# Mutations in a minibinder against FliN

The target is the flagellar motor switch protein FliN from Rhodobacterales: MPNDNPFKQVPIEITVSVGKARPLVRDLLKLDRDAVLVLDRRVDDPVELFVGDRMIARGELLEAEDGTGQLTVRLTEVASPGGGL

The starting binder is: NDADLLDRTLRIQFNLIITIVDGRPIYGVDAIIGRDDEPDEVVVFLTAMFNRAPDGKNPKVKFGASQ

A model of the two together, with the target as the first chain:
């Protein structure tokens, strides 16, 4: 069996956009442990998934139910080829 | 003016990075910092990668809800 399985050797990087904070520079310089940055997303908003700069899906960010603390994303919308969301 | 710089707004985009290697996900976190008035200009990239078997603690991500 050759060792040239191209699909197993290519890492795929998916970016999950969680949200944005817009602090003042003054406030950023004051950050300390336990500081909270307010994001522009609500807890129940879906996260957006990207490969490069192309959105490919939306989903829910969940903790795995197996008790491991594993972070998972359940996809709720998936982009079609050539289409956006 | 230098004092005006302190009153400028930054934009910090928080991302979770999922890299699939041999069908296994590896997780990381990015923070991409730019000026709010220059949305295409990026000033700082911060990346933390979660290695498998961290030192017994995973970095915690806190999400704030706007009111």
């Amino acid at each position: 069996m050759p060792n040239d399985n191209p699909f197993k050797q290519v890492p795929i990087e998916i970016t999950v956009s969680v949200g944005k904070a817009r602090p003042l520079v003054r406030d950023l310089l004051k950050l300390d442990r336990d500081a909270v940055l307010v994001l522009d997303r609500r807890v129940d908003d879906p996260v957006e998934l990207f490969v490069g700069d192309r959105m490919i899906a939306r989903g829910e960010l969940l903790e795995a139910e197996d008790g491991t603390g594993q972070l998972t994303v359940r996809l709720t919308e998936v982009a079609s080829p050539g289409g956006g969301l | 003016n230098d004092a005006d710089l302190l009153d400028r707004t930054l934009r910090i985009q928080f991302n979770l990075i999922i890299t699939i290697v041999d069908g296994r996900p590896i997780y990381g976190v990015d923070a991409i910092i730019g000026r709010d008035d220059e949305p295409d200009e990026v000033v700082v990239f911060l990346t933390a990668m979660f290695n498998r078997a961290p030192d017994g603690k995973n970095p915690k991500v806190k999400f704030g809800a706007s009111q």

All structures and mutation effects here come from computation, not from experiment.

1. What happens with K60→A, which shortens a binder strand residue that has no steady contact with FliN? The variant ranks better and becomes the working design. The binder shifts its pose, A60 rests against target V38, and binder M49 meets target Q70. A methyl group probably suits this nonpolar spot better than a long, charged lysine.

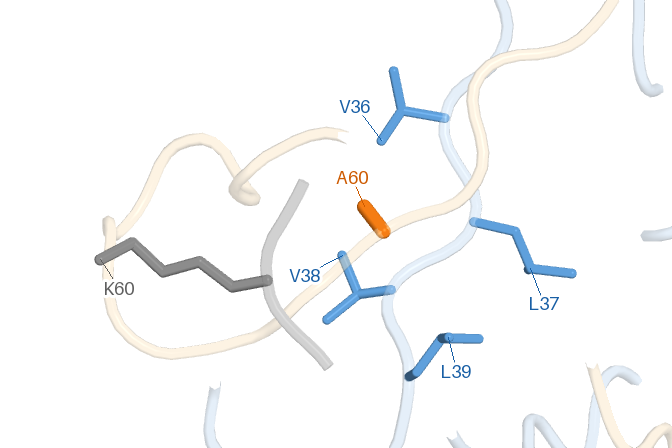
K60→A with the old binder laid onto the new pose, showing the old side chain in gray, the new one in orange and target V36 to L39 in blue. In every panel, a dashed line is a polar contact in that particular model; the discussion ignores those that don't recur across predictions.

2. Binder N51 hydrogen-bonds to the backbone of target G69, so how does N51→R fare? The calculation strongly favors it, and it is carried forward. R51 only grazes target G69 and L71, which hardly explains the gain. The benefit may be indirect: binder K57 now lies against target R42, and binder R11 is no longer near the like charge of target K20.

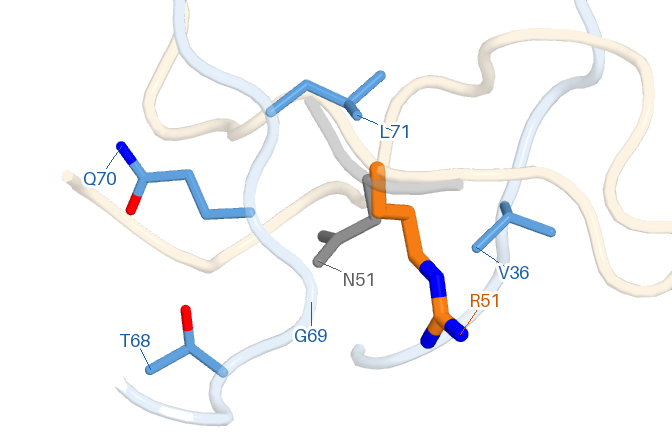
N51→R with target V36 and T68 to L71.

3. What does A60→L do to the binder's contact with target V38? It ranks far worse, so alanine stays. Leucine touches target V36 instead, while binder F50 loses its backbone hydrogen bond with target L71 and binder R52 its salt bridge with target E63. The added bulk seems to disturb the neighboring strand's fit.

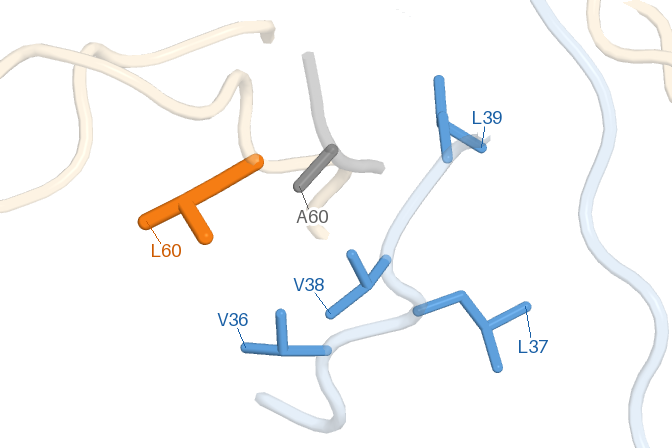
A60→L with target V36 to L39.

4. How does A60→F compare, placing a flat ring where the binder's alanine meets target V38? It underperforms badly in silico and is dropped. F60 finds no lasting partner, and binder A53 loses target V38 too. With lysine, leucine and phenylalanine all behind alanine, small size appears to matter more here than hydrophobicity.

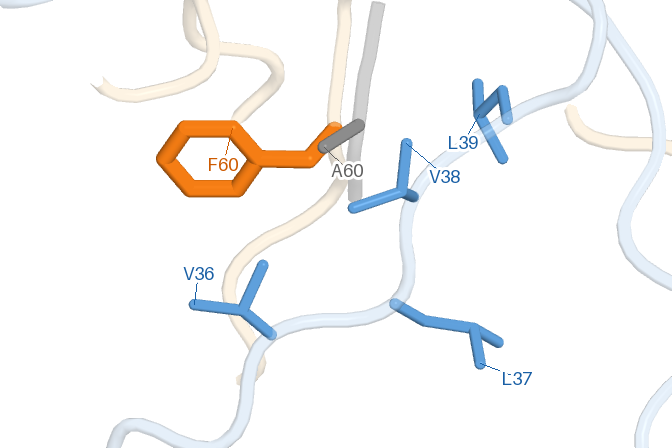
A60→F with target V36 to L39.

5. What if D7→Q, I12→L and A60→F come together? Binder D7 forms a salt bridge with target R26, binder I12 pairs with the backbone of target A21 and touches target P23, and binder A60 meets target V38. The combination ranks far worse and is set aside. No reliable binding arrangement emerges. A60→F could account for the decline, so the other mutations cannot be judged.

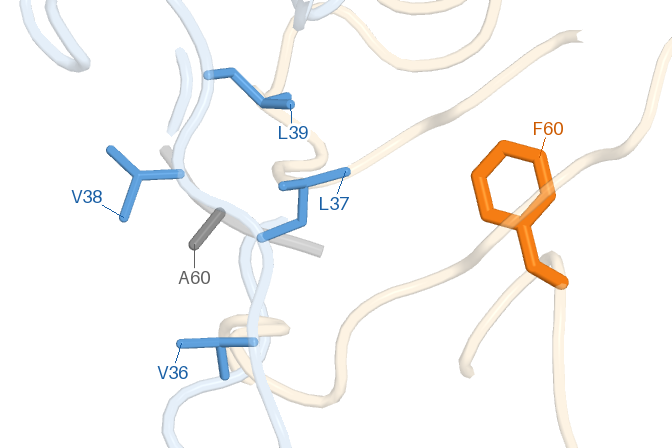
A60→F with target V36 to L39, the variant laid onto the earlier design's pose.

6. What follows from combining L5→Y, L10→S and R52→A? Binder L5 brushes target V25, binder L10 rests on that valine and pairs with the backbone of target P23, and binder R52 contacts target V43 and E63. This step is heavily disfavored by the calculation and is not kept. The binder cannot be placed with confidence. Losing a nonpolar contact and a salt bridge is a plausible cause, though no mutation is isolated.

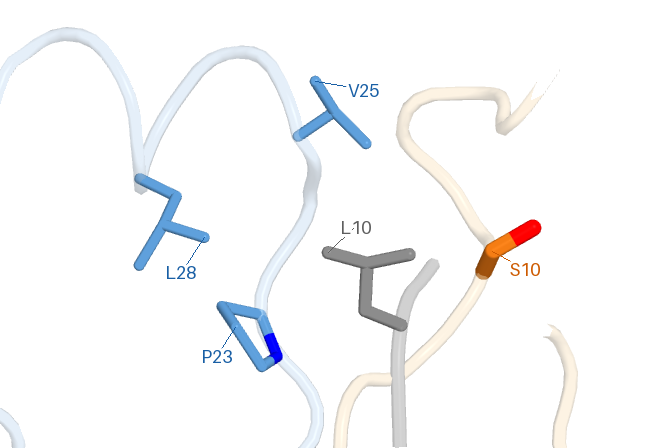
L10→S with target P23, V25 and L28, the variant laid onto the earlier design's pose.

7. Binder loop residue N58 touches target V38 and hydrogen-bonds to the backbone of target L39 and R41. What comes of N58→I? It is predicted to destabilize the complex greatly, and asparagine remains. The pose shifts, leaving I58 without a steady contact. Isoleucine's side chain cannot form hydrogen bonds, which likely leaves the loop unanchored.

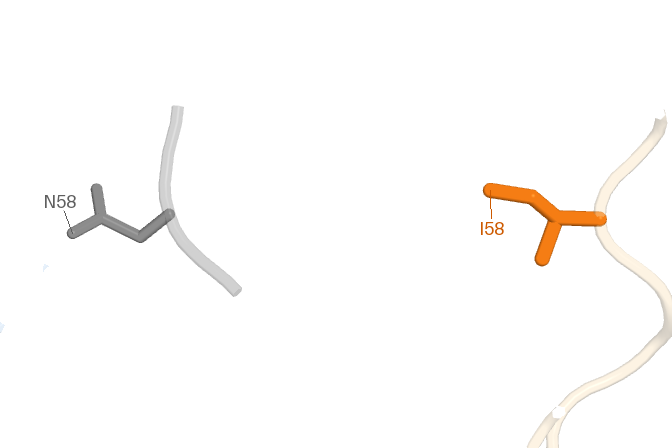
N58→I, with the old binder laid onto the new pose and no target residue drawn.

8. How does F63→V rank, given that binder F63 lies against target L31 and L37 and pairs with the backbone of target A35? Far worse, and the working design stands. V63 makes no persistent contact, and binder F50 comes away from target V18 and L39. Valine is presumably too short to reach the leucines that the ring covers.

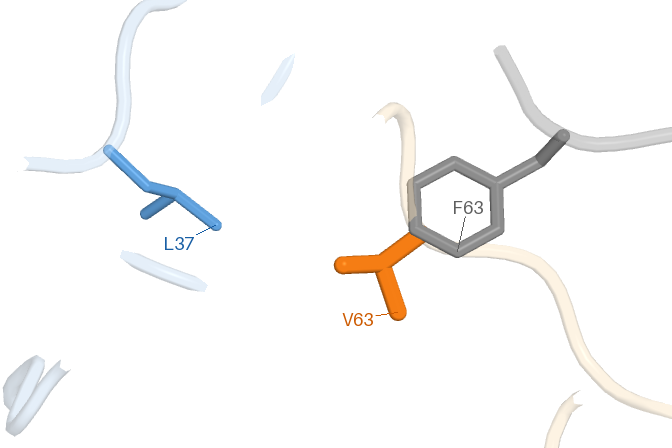
F63→V with target L37, the old binder laid onto the new pose.

9. F14, in the binder's first strand, pairs with the backbone of target V18 and G19 and covers target L37 and L39. What is the effect of F14→G? The variant underperforms by a wide margin in silico and is discarded. Its placement on FliN is uncertain. Glycine removes the ring and makes the strand more flexible, and either could be responsible.

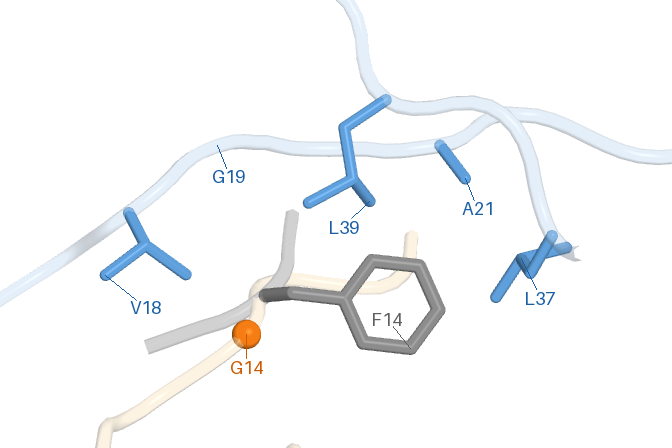
F14→G with target V18, G19, A21, L37 and L39.

10. What about L10→F, where the binder's leucine touches target V25 and pairs with the backbone of target P23? It ranks about the same, and leucine is retained. F10 preserves both interactions and also reaches target L28. The site seems to have room for a larger hydrophobic group without rewarding it.

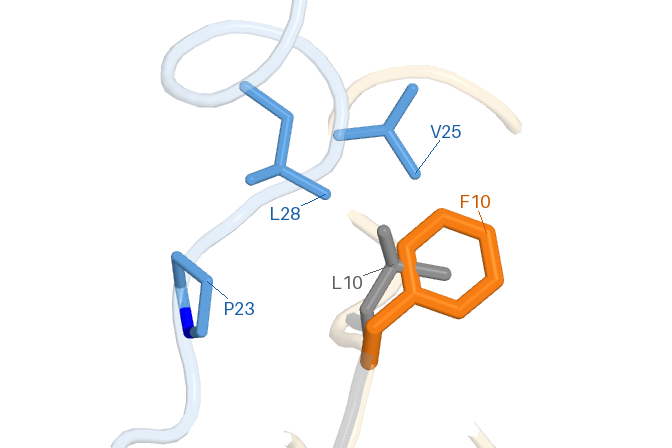
L10→F with target P23, V25 and L28.

11. Binder F50 sits against target V18, L39 and L71, also pairing with the backbone of the last. Where does F50→I land? The calculation has no clear preference, so the working design is unchanged. I50 gives up target L39 but keeps the rest, suggesting that a branched aliphatic side chain is enough for this patch.

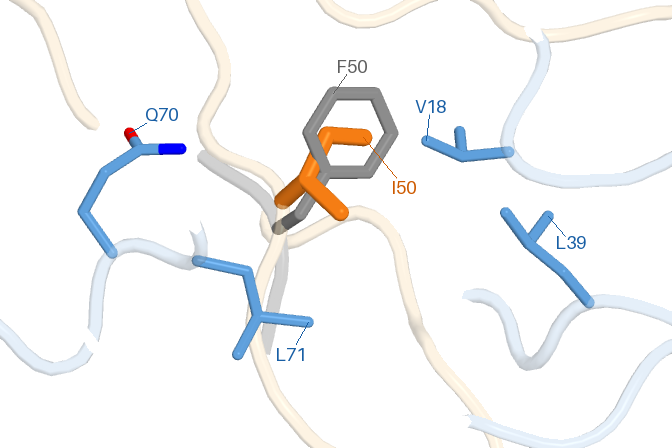
F50→I with target V18, L39, Q70 and L71.

12. How does the binder respond to R52→N, when its arginine lies along target V43 and forms a salt bridge with target E63? It ranks far worse, and arginine stays. N52 still hydrogen-bonds to target E63 but misses V43, and binder K57 parts from target R42. Both charge and reach probably matter here.

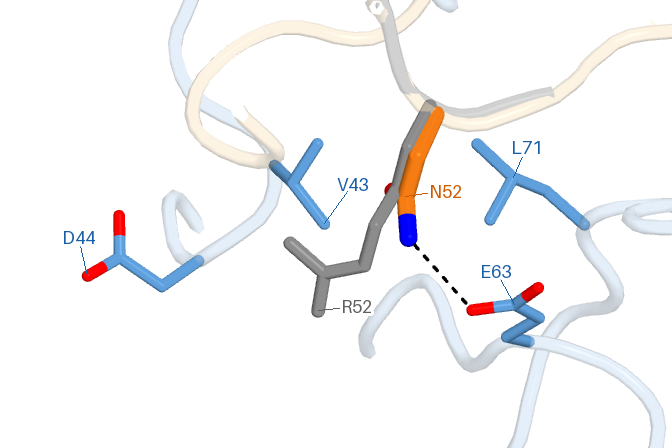
R52→N with target V43, D44, E63 and L71.

13. Binder loop residue K57 leans on target R42 and shares a backbone hydrogen bond with target V43. What does K57→W bring? A large predicted destabilization of the complex, so it is not adopted. W57 holds no steady contact, and binder F50 loses target V18 and L39. A bulky indole may not fit where a flexible lysine does.

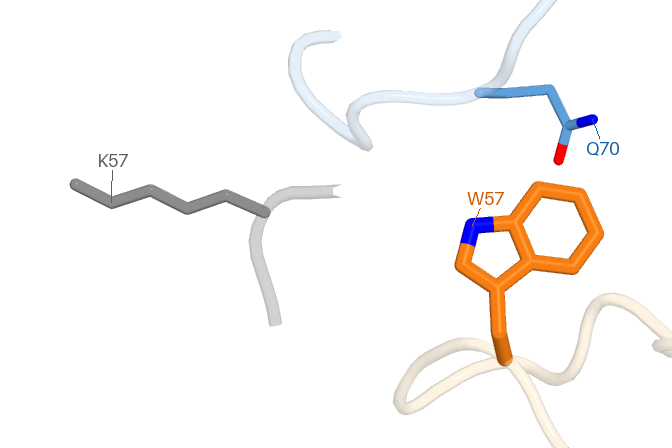
K57→W with target Q70, the old binder laid onto the new pose.

14. What happens when R35→F, F45→R and F50→I share a step? Binder R35 and F45 have no regular target partners, while binder F50 touches target V18, L39 and L71. The variant outperforms the working design in silico and replaces it. F35 skims target V25, R45 forms a salt bridge with target E13, and I50 keeps target V18 and L71 while adding a backbone hydrogen bond to target Q70. Since F50→I alone is neutral, the salt bridge is an appealing explanation, but its contribution is not isolated.

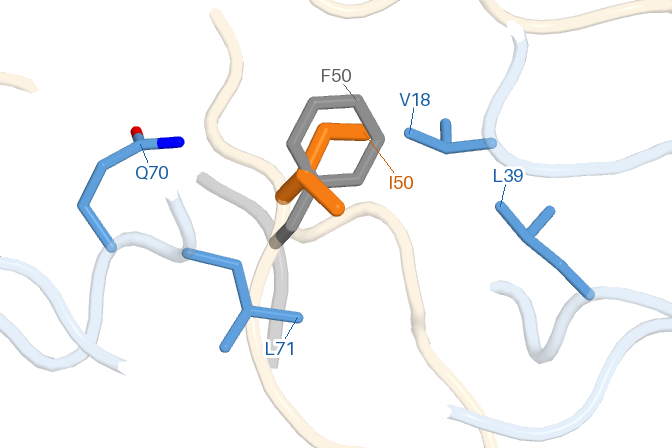
F50→I with target V18, L39, Q70 and L71.

15. Binder V61 pairs with the backbone of target L37 and nestles against target L39. How is V61→M judged? It is disfavored by the calculation, and valine is kept. The backbone pairing survives, but the side-chain contact disappears, as does the packing of binder I50 against target L71. Compact, strand-favoring valine probably fits better than a long methionine.

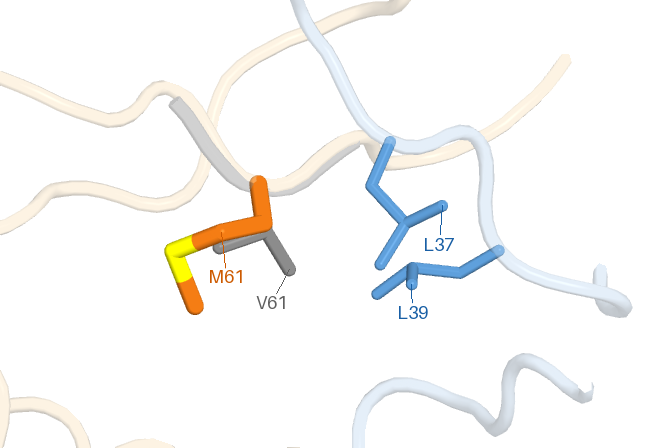
V61→M with target L37 and L39.

16. What does N58→L do, replacing the binder asparagine that touches target V38 and bonds to the backbone of target L39 and R41? It ranks far worse and is left behind. L58 contacts target V38 and R42, yet the hydrogen bonds are gone. Together with the isoleucine result, this suggests that nonpolar contact cannot replace them.

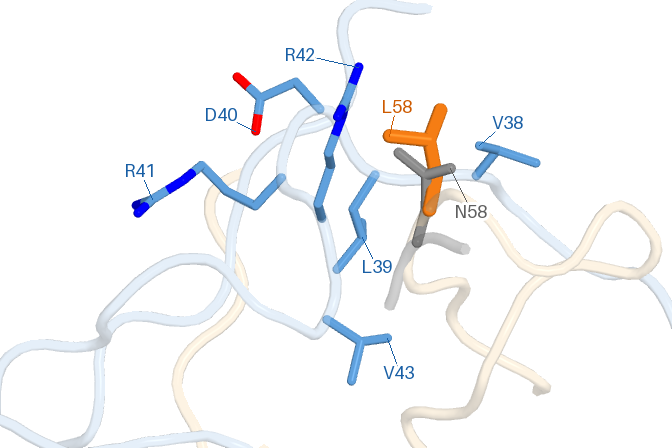
N58→L with target V38 to V43.

The best design overall comes from step 14 and carries R35→F, F45→R, F50→I, N51→R and K60→A. It ranks far better than the start, and its interface is predicted with confidence.

Its sequence is: NDADLLDRTLRIQFNLIITIVDGRPIYGVDAIIGFDDEPDEVVVRLTAMIRRAPDGKNPAVKFGASQ

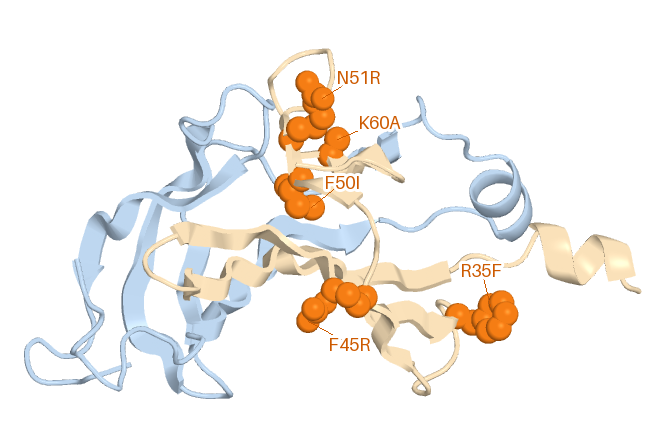
The whole final complex, with the target in pale blue, the binder in pale orange and the side chains that differ from the start as orange spheres.

What, then, does FliN want from a binder? The predictions favor extensive backbone pairing: the binder's first strand runs along target I12 to P23, binder position 50 pairs with target L71, and binder positions 59 and 61 pair with target L39 and L37. Hydrophobic side chains cover the adjoining surface, with phenylalanine preferred at binder positions 14 and 63 and valine at 61. Binder position 10 accepts leucine or phenylalanine, and 50 accepts phenylalanine or isoleucine.

Among the binder's polar residues, the predictions favor N58 for bonding to the target backbone, R52 opposite target E63, a slender K57, and R51, whose benefit remains unclear in origin. Binder R45 opposite target E13 is supported only as part of a combination. The binder changes to avoid, by these calculations, are adding bulk at 57, 60 or 61, shrinking the rings at 14 or 63, trading R52 for a short neutral residue, and making 58 hydrophobic.